The starting design is a 124-residue nanobody modelled against a cystatin domain-containing protein from Apioideae, with its CDR2 and CDR3 loops lying against a target helix and the segment that follows it.

Target sequence: MAQKYYILILLLSLSSIPGHFSDSAVGRKGLAGGWQAIKNANDPIIQEIGKFAVAAFNLVHNKNLVFQGVIKGETQIVAGTNFRLTISVKDMDVSMNVSINYQATVFDQPWTHTRNLTSFKPM

Starting design: QVQLVESGGGSVQAGGSLRLSCAASGSTSSISAMAWFRQAPGKGREGVAVIVYQPIYIDAVKGRFTISQDNAKNTLYLQMNSLKPEDTAMYYCAAEEPDDSGDVITNAKSMDYWGQGTQVTVSS

Predicted structure:
Amino acid sequence: MAQKYYILILLLSLSSIPGHFSDSAVGRKGLAGGWQAIKNANDPIIQEIGKFAVAAFNLVHNKNLVFQGVIKGETQIVAGTNFRLTISVKDMDVSMNVSINYQATVFDQPWTHTRNLTSFKPM
Amino acid sequence: QVQLVESGGGSVQAGGSLRLSCAASGSTSSISAMAWFRQAPGKGREGVAVIVYQPIYIDAVKGRFTISQDNAKNTLYLQMNSLKPEDTAMYYCAAEEPDDSGDVITNAKSMDYWGQGTQVTVSS
């Protein structure tokens, strides 16, 4: 069940072909090494990348962060896409009532099924 | 209720390979994350790999271990290559149901179901 849901999200990401994304969302500024603002952070694909980042951080560092949402971010085209996201979380080991922000970087390369959390820092 | 049963453990020499299996049964449609954890003698239980949205690995096993699922069999796998003595541990399959918001946490405290474990021993 979890793998079917995972595959379905990945297929939806692939159906958003880079050409469509490049033509409408990114414009002509998408040079390798350049960062471009994400126009709609509430896009389900962007939120899914944010959830992956928090889950990866929790596993690796044995943390208890609860994803609250991606607030904003940027993309960078590098034979794949780097996502740099500001993510709101709650740290259940500290307080259930306080949201804190982290900046996460996720590398995503759908055609090789590669996704890695490369940075996760408090803001 | 979900039941998890691990298999595939054993003894190998360093550099060898093993493939662990975890058969899930019961109300498995309620599961959002499945994971492998391990516990070495005298140490705490640590996460190894989880499948939630994409496979996630701890650094110690990246490039050597591969987590995967077989949709048809409700079975989770851990392919372990290039094994090291440091990989010696009891390996546990675990599963997490989502909270009311549909989210999972993916740490040992958040897992709702655990298997009995399967021993992996890597000799020098």

Residues are numbered sequentially along each chain, not by an antibody scheme. In CDR2, binder V50, Y53, Q54, I56 and I58 cover a helical face that includes target F52, A55, A56, L59 and V60. In CDR3, binder D103 forms a salt bridge with target K51, while I105, T106 and N107 supply hydrogen bonds. All structures and effects on binding described here are computed, not measured in a laboratory. Each trial alters the best design so far, called the parent.

Trial 1 makes I105P in CDR3, where the isoleucine rests on target N64 and V66 and hydrogen-bonds through its backbone to target N58. The variant's predicted affinity is lower than the parent's, and it has no reliable placement on the target. Proline lacks an amide hydrogen and restricts the backbone, either of which could disrupt the bond to N58.

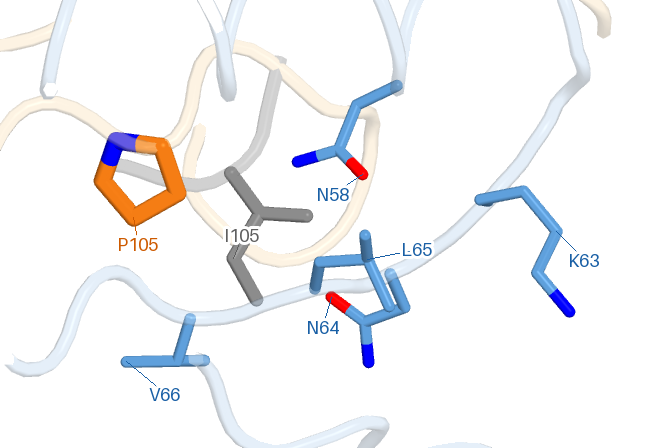
I105P near target N58, N64 and V66, with the old side chain gray, the new one orange and target residues blue. Each close-up shows one of several predicted models, with close polar atoms joined by dashes; the description keeps to bonds found in a majority of the models.

Trial 2 makes N107Q, lengthening a CDR3 side chain that hydrogen-bonds to the backbone of target K63. After this substitution, the computed affinity is lower, and the binding pose is uncertain. Glutamine keeps the amide, but its extra methylene may carry that group past its partner.

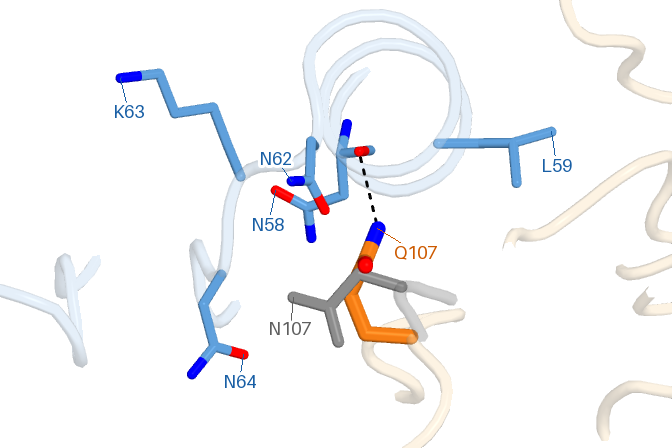
N107Q beside target N62, K63 and N64.

Trial 3 combines I56Y+N107H. Binder I56 sits among target F52, A55, A56 and L59, and binder N107 bonds to the backbone of target K63. Edited this way, the binder is expected to bind less strongly, and no dependable pose emerges. Tyrosine may crowd the helix, or histidine may miss the backbone bond, but their effects cannot be separated.

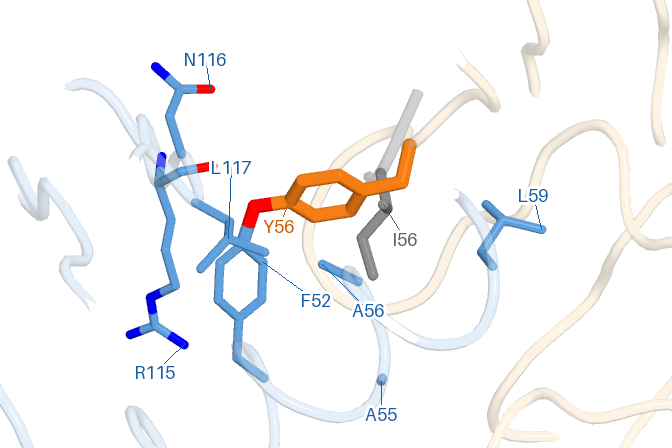
I56Y among target F52, A55, A56 and L59.

Trial 4 makes I105Y, putting an aromatic ring where isoleucine meets target N58, N64 and V66. Once this is made, the binder is predicted to grip more loosely than the parent. Its new contacts cannot be assigned with confidence. Taken with I105P, the result suggests that this site suits a moderately sized aliphatic residue with an ordinary backbone.

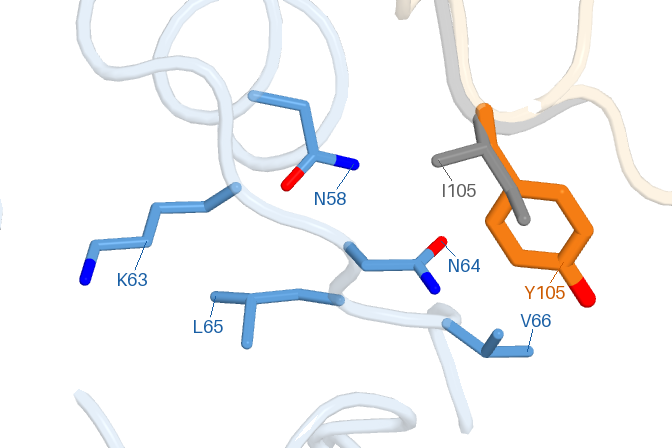
I105Y laid onto the earlier design's pose, near target N58, N64 and V66.

Trial 5 removes two hydroxyls with Y53F+T106V. Binder Y53 lies against target E48, K51 and F52, while binder T106 hydrogen-bonds to the backbone of target A55. The prediction flags an affinity loss and leaves the pose unresolved. Valine cannot make the threonine's side-chain bond, although either substitution could be responsible.

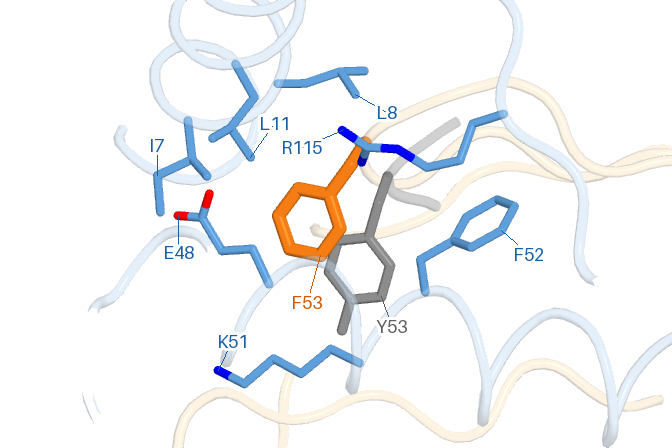
Y53F near target E48, K51 and F52.

Trial 6 makes I56M, at the CDR2 residue contacting target F52, A55, A56 and L59. The variant's modelled affinity appears lower than that of the parent, which is still the starting design, and no trustworthy pose is found. Methionine and the earlier tyrosine both reach farther than isoleucine, so this patch may prefer a compact, branched shape.

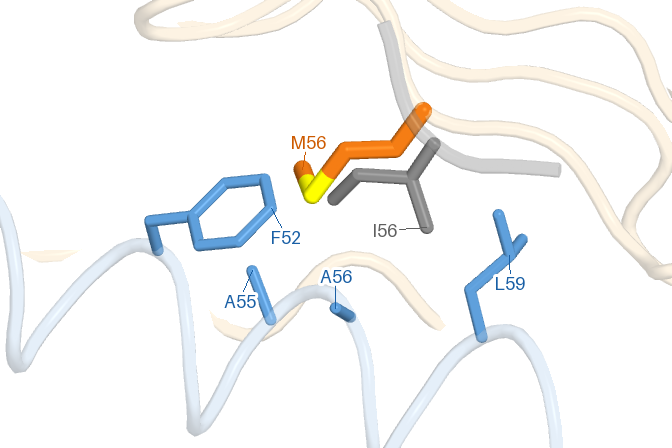
I56M against target F52, A55, A56 and L59.

Trial 7 combines V52F+Y53H in CDR2. Binder V52 has no steady target contact, whereas Y53 touches target E48, K51 and F52. After the two substitutions, predicted affinity is higher, and the variant becomes the parent. Binder F52 now rests on target A55, and H53 has no consistent partner. In CDR3, D103 gains packing against target K51, and I105 against target N58. The phenyl ring may fill space that valine cannot reach, but neither substitution is tested alone.

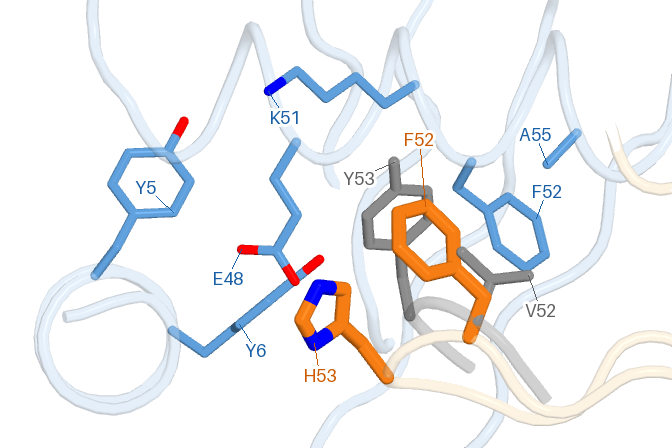
V52F+Y53H with target E48, K51, F52 and A55.

Trial 8 makes S101A, at a CDR3 serine that only grazes target K51. With this substitution, the binder is expected to bind about as strongly, and the parent is kept. Alanine grazes the same lysine, suggesting that the hydroxyl contributes little in this design.

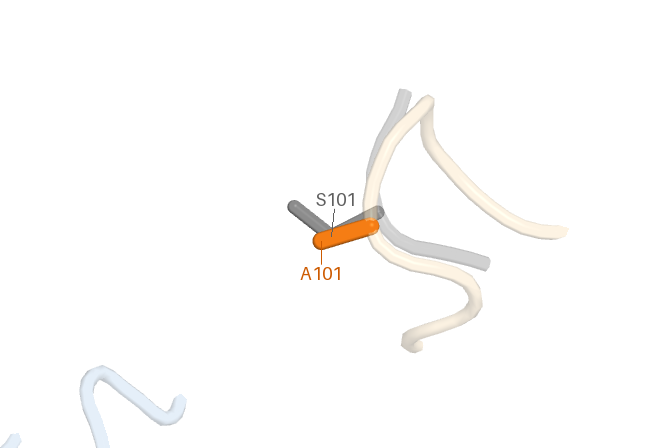
S101A, with no target residue close enough to be drawn.

Trial 9 makes V50F, enlarging a CDR2 residue that leans on target L59. Once it is made, the modelled grip is far looser than the parent's, and the binder has no well-defined position. There is probably too little room for a phenyl ring between the nanobody and the helix here.

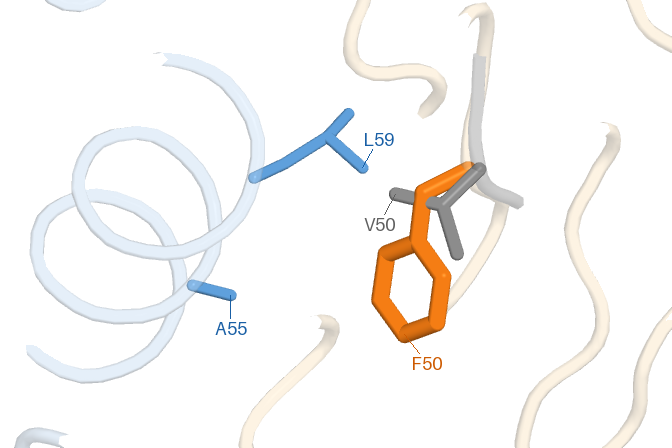
V50F beside target A55 and L59.

Trial 10 makes T106V alone, replacing the hydroxyl that bonds to the backbone of target A55 with a methyl group. This is flagged as a predicted loss of affinity. Binder V106 contacts target L59 instead, while binder V50 loses its own contact with that leucine. The salt bridge from D103 to target K51 and the packing of I105 on target N58 also disappear. A branched side chain without the hydrogen bond may shift how both loops sit.

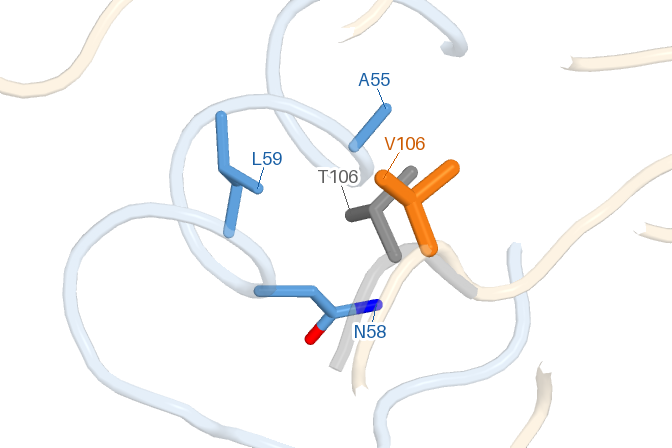
T106V near target A55, N58 and L59.

Trial 11 makes T106A, shortening the same threonine that bonds to target A55. The variant's computed affinity is higher than the parent's, and it is carried forward. Binder A106 nestles against target A55, and binder S101 gains a backbone hydrogen bond to target K51, although D103 loses its salt bridge. The threonine's bond is evidently dispensable, perhaps because alanine can sit close to the helix where valine cannot.

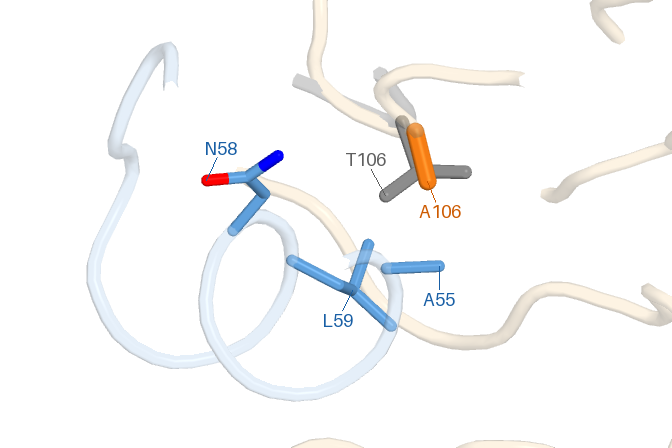
T106A near target A55, N58 and L59.

Trial 12 makes S101L, at the serine whose backbone now bonds to target K51. After this substitution, predicted affinity is lower. Leucine keeps the backbone bond, so the contacts do not explain the loss. Since alanine was tolerated in an earlier parent, the added bulk is a possible cause.

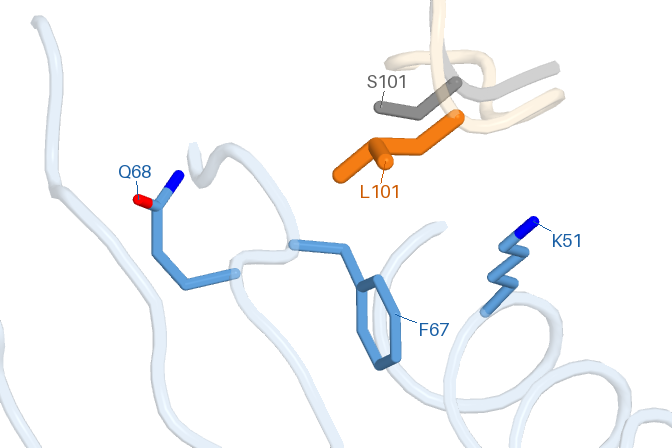
S101L with target K51, F67 and Q68.

Trial 13 combines F52L+I58Y. In the parent, binder F52 lies against target K51 and A55, and binder I58 just brushes target L59 and V60. If both are replaced, the binder is expected to bind far less strongly. No credible pose is obtained. Losing the ring at one position or adding a ring at the other could each disturb CDR2, and the trial does not distinguish them.

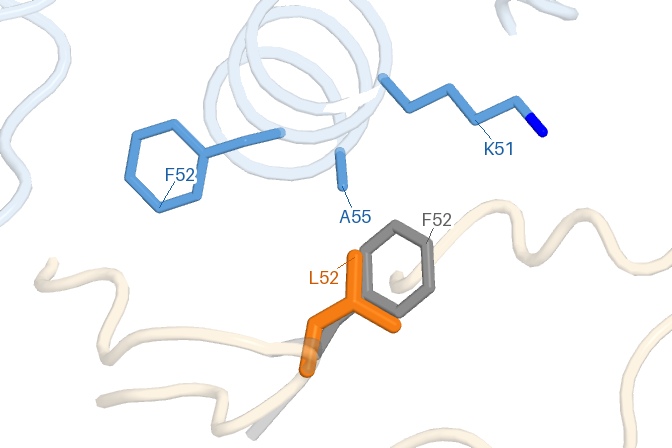
Binder F52L facing target K51, F52 and A55.

Trial 14 makes I58G, removing the side chain that lightly touches target L59 and V60. Once it is gone, the binder is predicted to hold the target far more loosely than the parent does. Glycine remains in marginal contact, but binder F52 loses target K51 and A55, and binder H53 loses the contact it makes with target E48 in the parent. Isoleucine may support the shape of CDR2, which flexible glycine would relax.

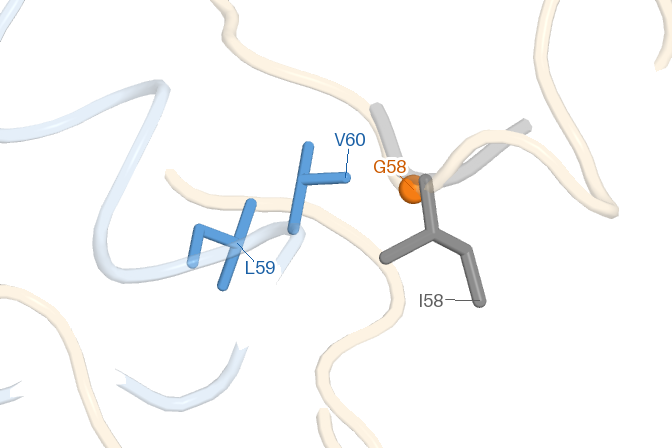
I58G beside target L59 and V60.

Trial 15 makes P55S, at a CDR2 proline in only glancing contact with target F52 and R115. The prediction flags a large affinity loss. Serine is equally peripheral, yet binder F52 and H53 again lose their contacts with the helix. A new salt bridge from binder K109 to target D93 does not compensate. Proline's rigidity probably helps to position its neighbours.

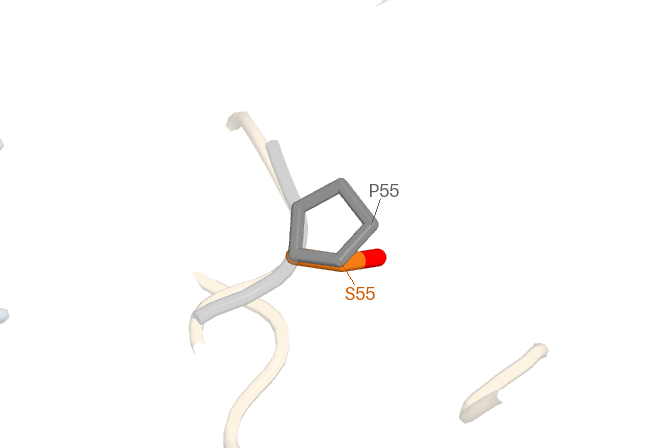
P55S, with no target residue near enough to be shown.

Trial 16 makes Q54Y, where the CDR2 glutamine rests against target F52 and R115. Modelled affinity is higher than the parent's, and this variant takes its place. Tyrosine keeps both partners and reaches target H113 and T114. Elsewhere, binder K109 gains a salt bridge with target D93, and binder F52 loses contact with target A55. The broad ring likely helps by spanning the helix and the neighbouring strand.

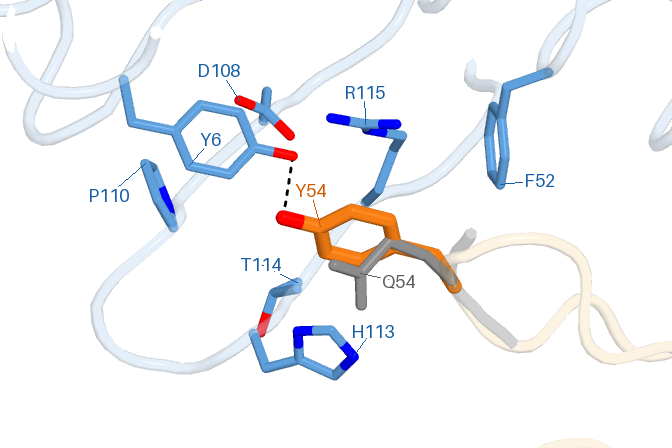
Q54Y among target F52, H113, T114 and R115.

Trial 17 makes A106T, returning threonine to the position where alanine touches target A55. After this reversal, computed affinity is about the same, so the parent keeps alanine. Threonine restores the hydrogen bond to the A55 backbone. Alanine's earlier advantage thus seems to depend on the surrounding design, which now includes Y54.

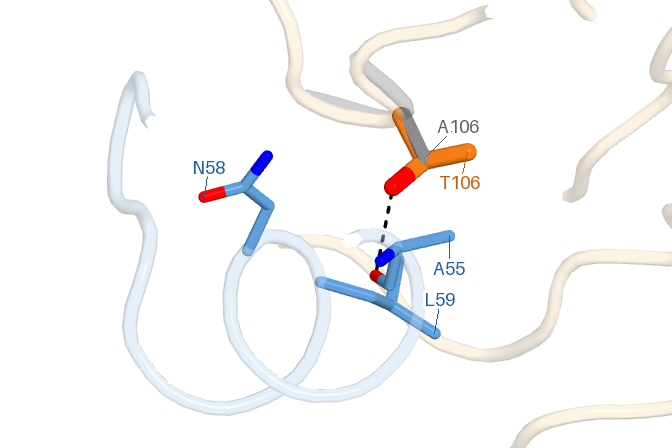
A106T near target A55, N58 and L59, with the old binder laid onto the new pose.

Trial 18 makes D103G, at a CDR3 aspartate that still lies against target K51 without its original salt bridge. With this substitution, the binder is expected to bind more strongly, and the change is kept. Glycine hardly contacts the lysine, but binder S101 gains a hydrogen bond to the backbone of target F67, and binder F52 now meets target F52. The salt bridge from binder K109 to target D93 is lost. Glycine may let CDR3 bend toward the target strand.

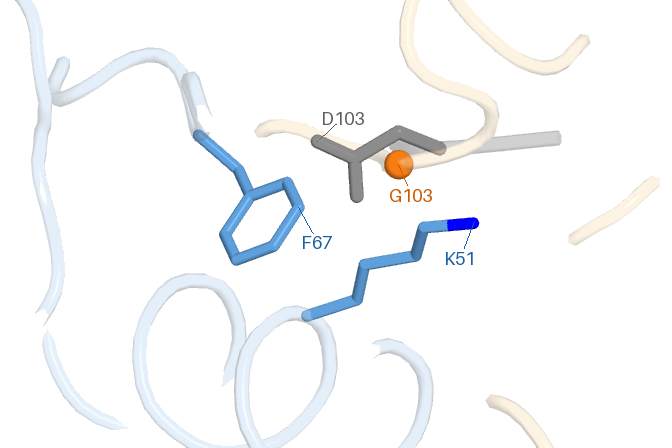
D103G near target K51 and F67.

The best design overall carries V52F+Y53H+Q54Y+D103G+T106A. Its predicted binding is far better than that of the starting design, and its interface is modelled with confidence.

Final design: QVQLVESGGGSVQAGGSLRLSCAASGSTSSISAMAWFRQAPGKGREGVAVIFHYPIYIDAVKGRFTISQDNAKNTLYLQMNSLKPEDTAMYYCAAEEPDDSGGVIANAKSMDYWGQGTQVTVSS

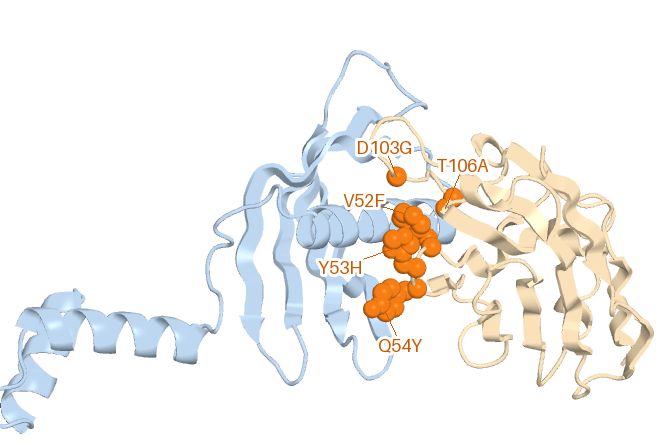
The whole final complex, with the target pale blue, the binder pale orange and side chains that differ from the start as orange spheres.

The predictions favor a binder whose CDR2 covers the nonpolar face of the target helix with closely fitted side chains. Compact, branched residues suit binder positions 50 and 56, with V50 on target L59 and I56 on target F52, A55, A56 and L59. An aromatic ring suits position 54, where tyrosine extends to target H113, T114 and R115. Binder F52 and H53 are favored as a pair, covering target E48, K51, F52 and A55. Binder P55 and I58 are worth retaining despite little direct contact, probably because they shape the loop.

In CDR3, the predictions favor modest side chains and hydrogen bonds that involve the backbone. Binder S101 bonds to target K51 and F67, I105 bonds to target N58 while resting on target N64 and V66, and N107 bonds to target K63 and N64. Glycine suits position 103, and either alanine or threonine can serve at 106. The predictions disfavor bulkier or longer residues at binder positions 50, 56, 101 and 107, proline or tyrosine at 105, valine at 106, and added flexibility at 55 or 58. Salt bridges appear less important than fit, since predicted affinity can rise even as one is lost.